A phenylalanine on a strand of UPF0102 protein FMG_0533, from Bacillota, marks the site on this target, alongside a helical face of aromatic and charged side chains. The binder is a nanobody, numbered sequentially along its chain rather than by an antibody scheme.

Target sequence: MKMEKNRGKFAEDYACEYLTEKGYEIIDRNYSERIGELDIVCTYENFLVIVEVKARVDDKFGAPSDFVTSGKQDRIRKTTEIYIDKHDLYDYQPRFDVIEIYLDNFKLNHYIDAF

Starting nanobody: QVQLVETGGGLVQPGGSLRLSCTASGFTFSKFPMRWVRQAPGKGLEWLSGILPDSGETTYADSVKGRFTISRDNAKNTLYLQMNSLQPDDTAVYFCAAVDLASGGNYSGGDPLEYWGQGTQVTVSS

The two are predicted to dock like this:
Amino acid sequence: MKMEKNRGKFAEDYACEYLTEKGYEIIDRNYSERIGELDIVCTYENFLVIVEVKARVDDKFGAPSDFVTSGKQDRIRKTTEIYIDKHDLYDYQPRFDVIEIYLDNFKLNHYIDAF
Amino acid sequence: QVQLVETGGGLVQPGGSLRLSCTASGFTFSKFPMRWVRQAPGKGLEWLSGILPDSGETTYADSVKGRFTISRDNAKNTLYLQMNSLQPDDTAVYFCAAVDLASGGNYSGGDPLEYWGQGTQVTVSS
């Protein structure tokens, strides 16, 4: 659906603009391998930070930021290993973050080291 | 110091169009996500649309998608809302808002600060 694709793209772009404003350097987006995908790949200090982006329409129902499922976490970790190998990023420490964005009020929650 | 001033409201017939403007000063407009919100008489705030500064990516509430178009001109520090096919239930005070990304974002619940305009009245008379 166009609306769902637009919301995901908006949320990802918003997350990137937030990360840039906080001093992160965006180095890749929407990286895909057969086994998984990485939404945002960035660096911050000595970390290689992989950010999964979640978009919500509103927060009135108190829905938690649950989760990247354990299966998706595993795919993200494995895809990150491939990314590190292909780009010679062994000197960085991997870090996996989640950014949750509420489209109605632009609220943004950044969960550092979420998994 | 921060000011957002909405203009372009007025009275329009059903099916008509209006273009709202929001002129910004006192901050670096080109760095701020912007959004439009409205408040109908006796009702709460209703989010309508948002636009990002760098990518220009937009999003819309279902109630206005296809009828309203958000845009921005960073050189003029101005945000726009083109409203087409207006109906009586679009009658409201329309506000623009600017989101200060630098003011929040960590999980501890630090929501970004927002700056709001005074609003402009749109009346759709049947």

All structures and outcomes here are computed predictions, and real binding may differ. Each step makes one or more replacements in the incumbent, the best design so far, and is judged against it.

Q: What does Arg35Asn/Ala102His do? In CDR1, Arg35 hydrogen-bonds to the backbone of target Asp104 and lies against Asn105 and Phe106. In CDR3, Ala102 touches target Glu21, and its backbone bonds to Lys22.

A: Predicted affinity is lower, so the starting design stays. The variant cannot be placed reliably. Asparagine may be too short to reach the target backbone, but either replacement could be responsible.

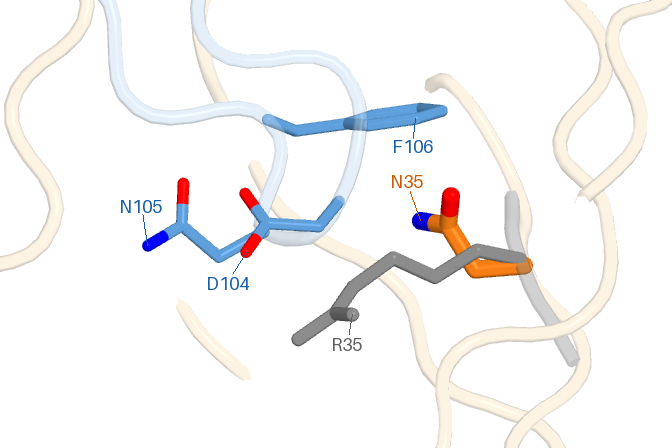
Arg35Asn, overlaid on the earlier pose, with the old side chain gray, the new one orange, and target Asp104, Asn105 and Phe106 blue. Dashes in these pictures mark polar contacts in a single prediction; the discussion ignores those that don't recur across predictions.

Q: How does Leu101Gly fare? This CDR3 leucine rests against target Tyr14, Glu17, Tyr18 and Glu21.

A: It is predicted to weaken binding and is dropped. No dependable pose emerges, but removing the side chain probably uncovers the tyrosines and loosens the loop.

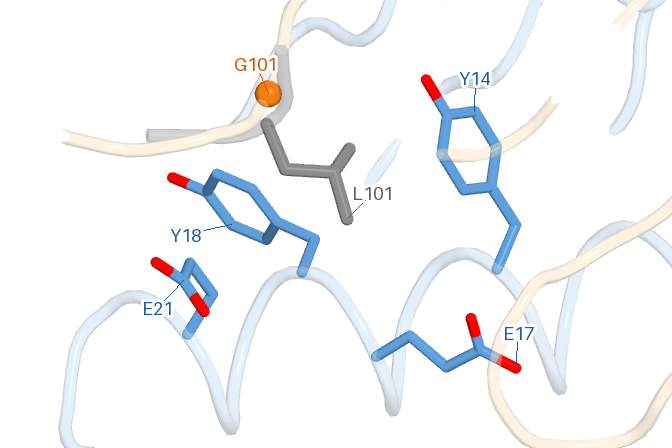
Leu101Gly on the earlier pose, with target Tyr14, Glu17, Tyr18 and Glu21.

Q: What about Glu57His/Thr58Asn in CDR2? Glu57 lies against target Phe10, forms a salt bridge with Lys9 and sits near the like-charged Asp13. Binder Thr58 only grazes target Phe10.

A: The pair is inferior by the score and is set aside. Its contacts are uncertain. Losing the salt bridge may outweigh any relief of repulsion, though the replacements cannot be judged separately.

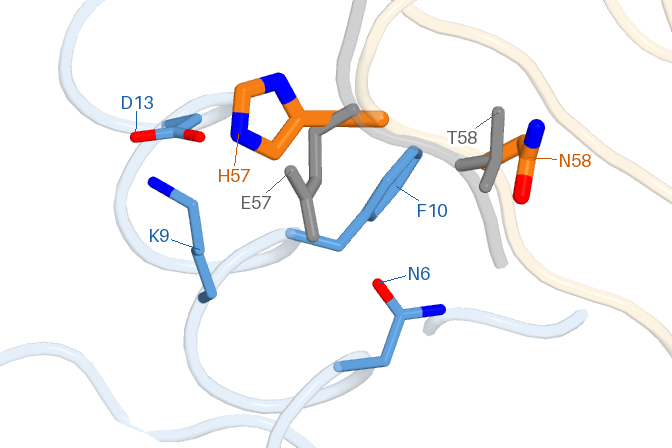
Glu57His/Thr58Asn beside target Asn6, Lys9, Phe10 and Asp13.

Q: What follows from Gly50Leu, at a CDR2 position just within reach of target Phe10 and Phe106?

A: The predicted effect is negative, and glycine stays. Leucine usually suits aromatic neighbours, so it may simply lack room, but there is no reliable pose to confirm this.

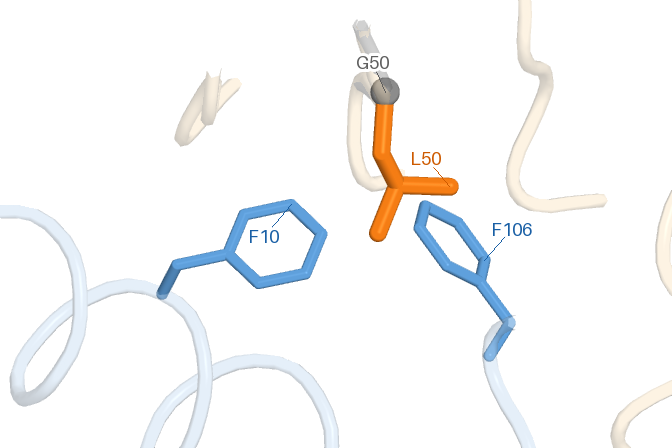
Gly50Leu on the earlier pose, with target Phe10 and Phe106.

Q: How does Glu57Tyr/Tyr107Leu compare? Glu57 still meets target Lys9, Phe10 and Asp13. In CDR3, Tyr107 leans on target Tyr111 and shares a backbone hydrogen bond with His110.

A: The combination is predicted to be harmful and is not kept. Its placement is unresolved. A ring at binder position 57 might crowd the helix, although the leucine could also contribute.

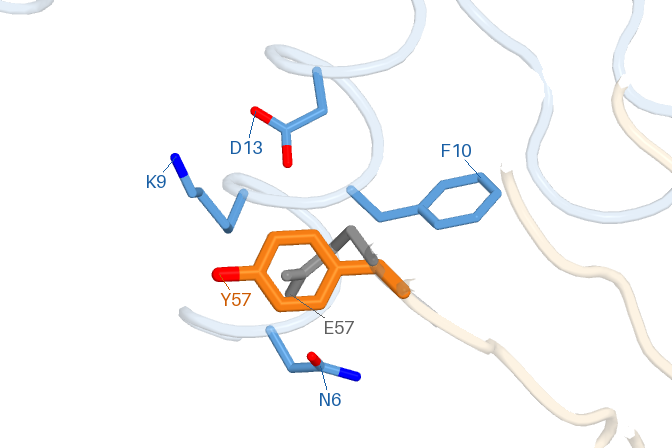
Glu57Tyr beside target Asn6, Lys9, Phe10 and Asp13.

Q: What does Tyr107Lys do, replacing the same tyrosine next to target His110 and Tyr111?

A: Predicted affinity is higher, and this variant becomes the incumbent. The lysine merely brushes target His110, Tyr111 and Ile112, without the earlier backbone bond. These contacts do not explain the gain.

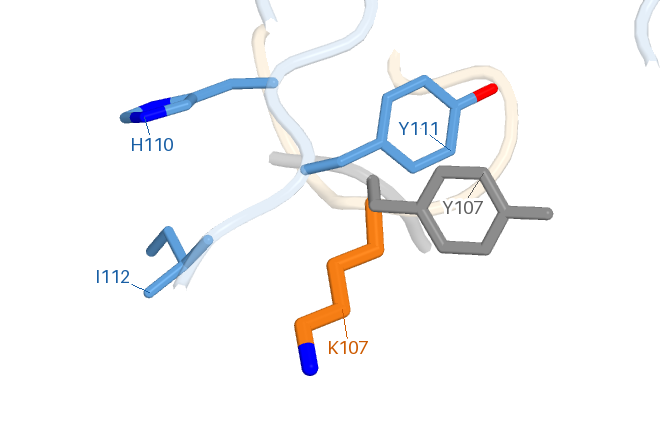
Tyr107Lys with target His110, Tyr111 and Ile112.

Q: What comes of Asp111Gln/Pro112Phe in CDR3? Asp111 rests on the target's Lys107, while Pro112 scarcely reaches target Leu108.

A: Predicted affinity is far lower, so the incumbent stands. No trustworthy pose results. Exchanging a rigid proline for a bulky ring may reshape the loop, and losing a negative charge beside a lysine may also matter.

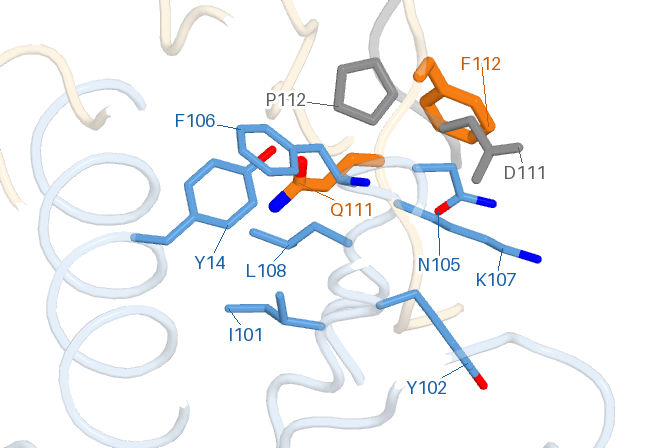
Asp111Gln/Pro112Phe on the earlier pose, with target residues including Phe106, Lys107 and Leu108.

Q: How does Pro33Met fare? This CDR1 proline sits against target Tyr14 and Phe106.

A: It is inferior by the score, and proline remains. The new contacts are uncertain, but a long, flexible side chain may fit poorly against these rings.

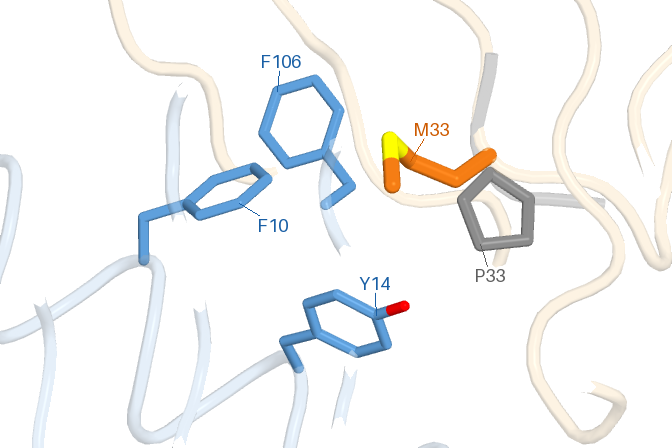
Pro33Met with target Phe10, Tyr14 and Phe106.

Q: What about Arg35Asp, which reverses the charge of the residue facing target Asp104, Asn105 and Phe106?

A: It is predicted to weaken binding greatly and is discarded. The complex is not modelled with confidence. Like asparagine, aspartate probably cannot reach the backbone that arginine bonds to, and it may also repel target Asp104.

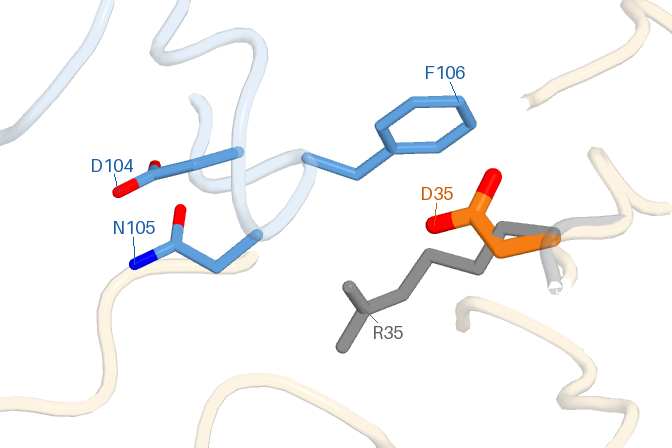
Arg35Asp on the earlier pose, with target Asp104, Asn105 and Phe106.

Q: What does Glu57Ser/Gly104Val do? Glu57 pairs with target Lys9 close to Phe10 and Asp13, and the backbone of Gly104, in CDR3, bonds to target Lys22.

A: The predicted effect is strongly positive, and both replacements are carried forward. Ser57 hydrogen-bonds to target Lys9 and Asp13 while still touching Phe10. Val104 keeps the backbone bond and adds contact with target Tyr18. Binder Gly110 also gains a backbone bond to target Leu108. Trading repulsion for a hydrogen bond and covering an aromatic ring are both plausible causes, but their shares are unknown.

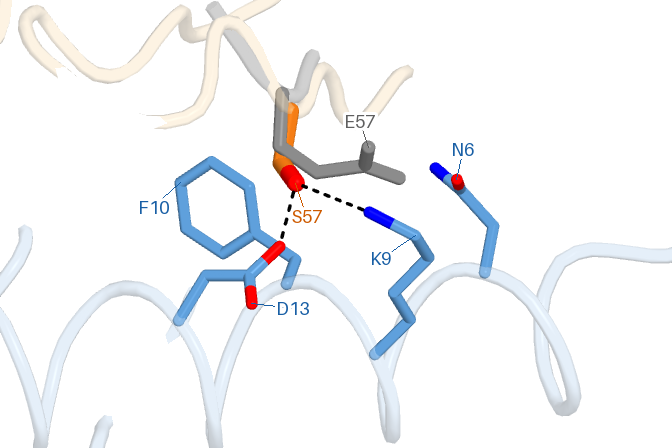
Glu57Ser beside target Asn6, Lys9, Phe10 and Asp13.

Q: How does Thr59Tyr compare, given that this CDR2 threonine touches target Phe10?

A: Predicted affinity is about the same, so the incumbent stays. Tyrosine spreads across target Met3, Asn6, Arg7, Phe10 and Leu103, but binder Gly110 loses its bond to target Leu108. The changes may offset each other.

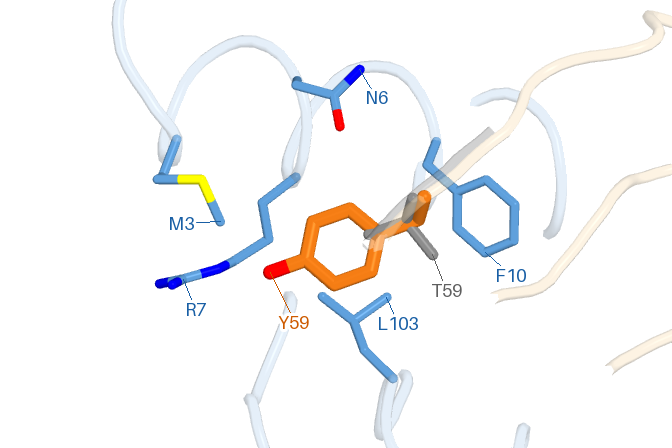
Thr59Tyr with target Met3, Asn6, Arg7, Phe10 and Leu103.

Q: What follows from Leu52Trp? This CDR2 leucine nestles among target Phe10, Asp13, Tyr14 and Glu17.

A: The variant is far inferior by the score and is dropped. It has no convincing pose, and tryptophan is probably too large for the space leucine fills.

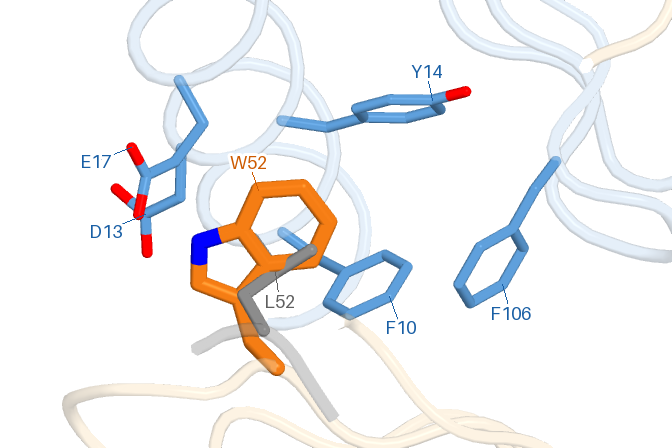
Leu52Trp with target Phe10, Asp13, Tyr14, Glu17 and Phe106.

Q: What about Asp54Ser in CDR2? Asp54 touches target Glu17 and bonds to it through the backbone, bringing the two acids close.

A: It is predicted to strengthen binding and joins the incumbent. Serine keeps both the contact and the bond, so relief of charge repulsion is the likely reason. Elsewhere, the backbone bond to target Leu108 passes from binder Gly110 to Gly105.

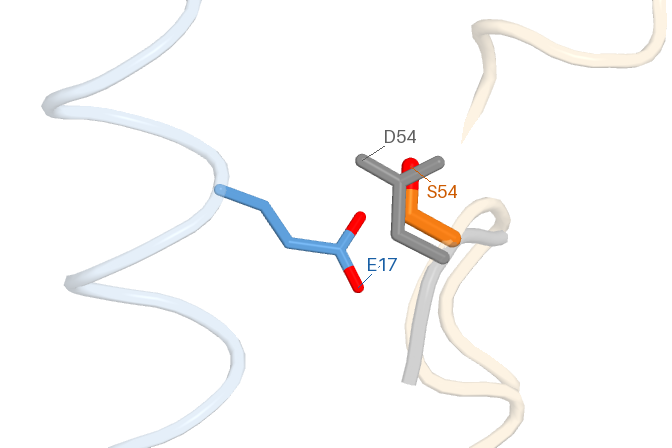
Asp54Ser beside target Glu17.

Q: What does Pro33Val do, now that the proline rests mainly on target Phe106?

A: It is predicted to be harmless but offers no clear gain, so proline stays. Valine touches target Tyr14 and Phe106, and binder Lys31 gains a salt bridge to target Glu21, while some packing elsewhere is lost. Taken with the methionine result, this suggests that the position tolerates compact side chains.

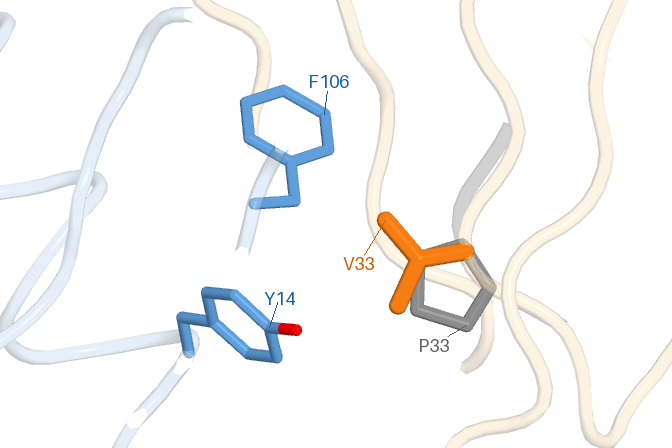
Pro33Val with target Tyr14 and Phe106.

Q: How does Gly105Phe fare? This CDR3 glycine pairs its backbone with that of target Leu108.

A: Predicted affinity is lower, and glycine is retained. The phenylalanine meets target Tyr18, Glu21 and Lys22, and its backbone bonds to Lys22. However, binder Leu101 loses contact with target Glu17 and Glu21, and binder Ala102 loses its bond to target Lys22. Despite gains further along the loop, the ring seems to displace useful neighbours.

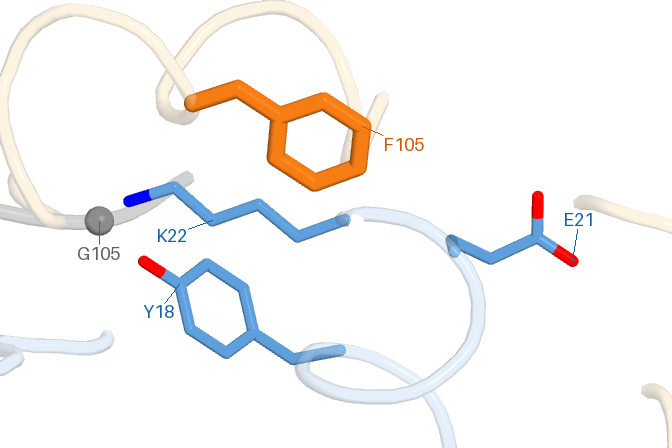
Gly105Phe, with the old binder overlaid on the new pose, beside target Tyr18, Glu21 and Lys22.

Q: What comes of Ser57Trp? The serine touches target Phe10 and hydrogen-bonds to Asp13.

A: The predicted effect is strongly negative, so serine stays. Tryptophan covers target Asn6, Lys9, Phe10 and Asp13 but lacks the hydrogen bond. Binder Leu52 and Ser54 lose their packing against target Glu17, and binder Ser55 loses its backbone bond to it. The bulk probably shifts CDR2 along the helix.

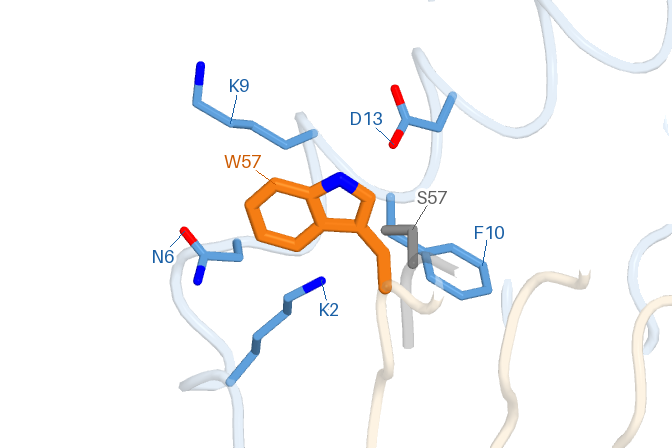
Ser57Trp with target Lys2, Asn6, Lys9, Phe10 and Asp13.

Q: Which design is best overall?

A: The one carrying Asp54Ser/Glu57Ser/Gly104Val/Tyr107Lys. Its predicted affinity is far higher than that of the start, and its interface is modelled with confidence.

Final nanobody: QVQLVETGGGLVQPGGSLRLSCTASGFTFSKFPMRWVRQAPGKGLEWLSGILPSSGSTTYADSVKGRFTISRDNAKNTLYLQMNSLQPDDTAVYFCAAVDLASVGNKSGGDPLEYWGQGTQVTVSS

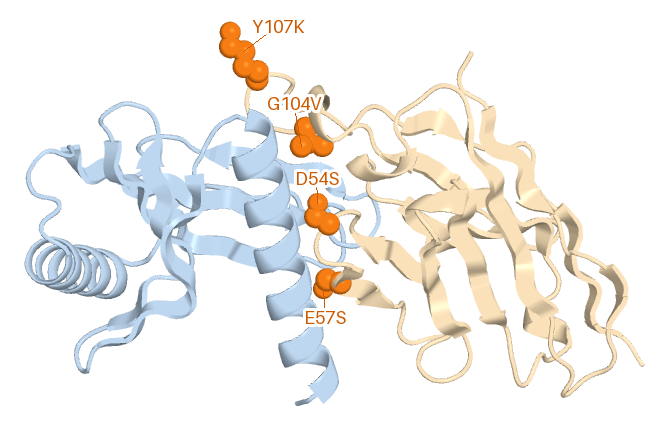
The final complex, with the target pale blue, the binder pale orange and side chains that differ from the start as orange spheres.

Q: What does this target want from a binder?

A: The predictions favor medium-sized hydrophobic side chains on the helical face, with binder Leu52 against target Phe10 and Tyr14, and binder Leu101 against target Tyr14 and Tyr18. Near target Asp13 and Glu17, they favor small, neutral, polar residues, as in binder Ser54 and Ser57. Binder Val104 adds cover over target Tyr18 and Leu108, although its benefit is not separated from that of binder Ser57.

Around target Phe106, the preference is for a compact proline or valine at binder position 33, glycine at 50, and arginine at 35 to reach the backbone of target Asp104. In CDR3, the predictions favor Gly105, lysine over tyrosine at 107, and keeping the Asp111 and Pro112 pair.

They argue against acids facing the target's acids, against removing the side chain of binder Leu101, and against large rings at binder positions 52, 57 and 105. A side chain that touches more of the target need not raise predicted affinity, especially when its neighbours lose their own contacts.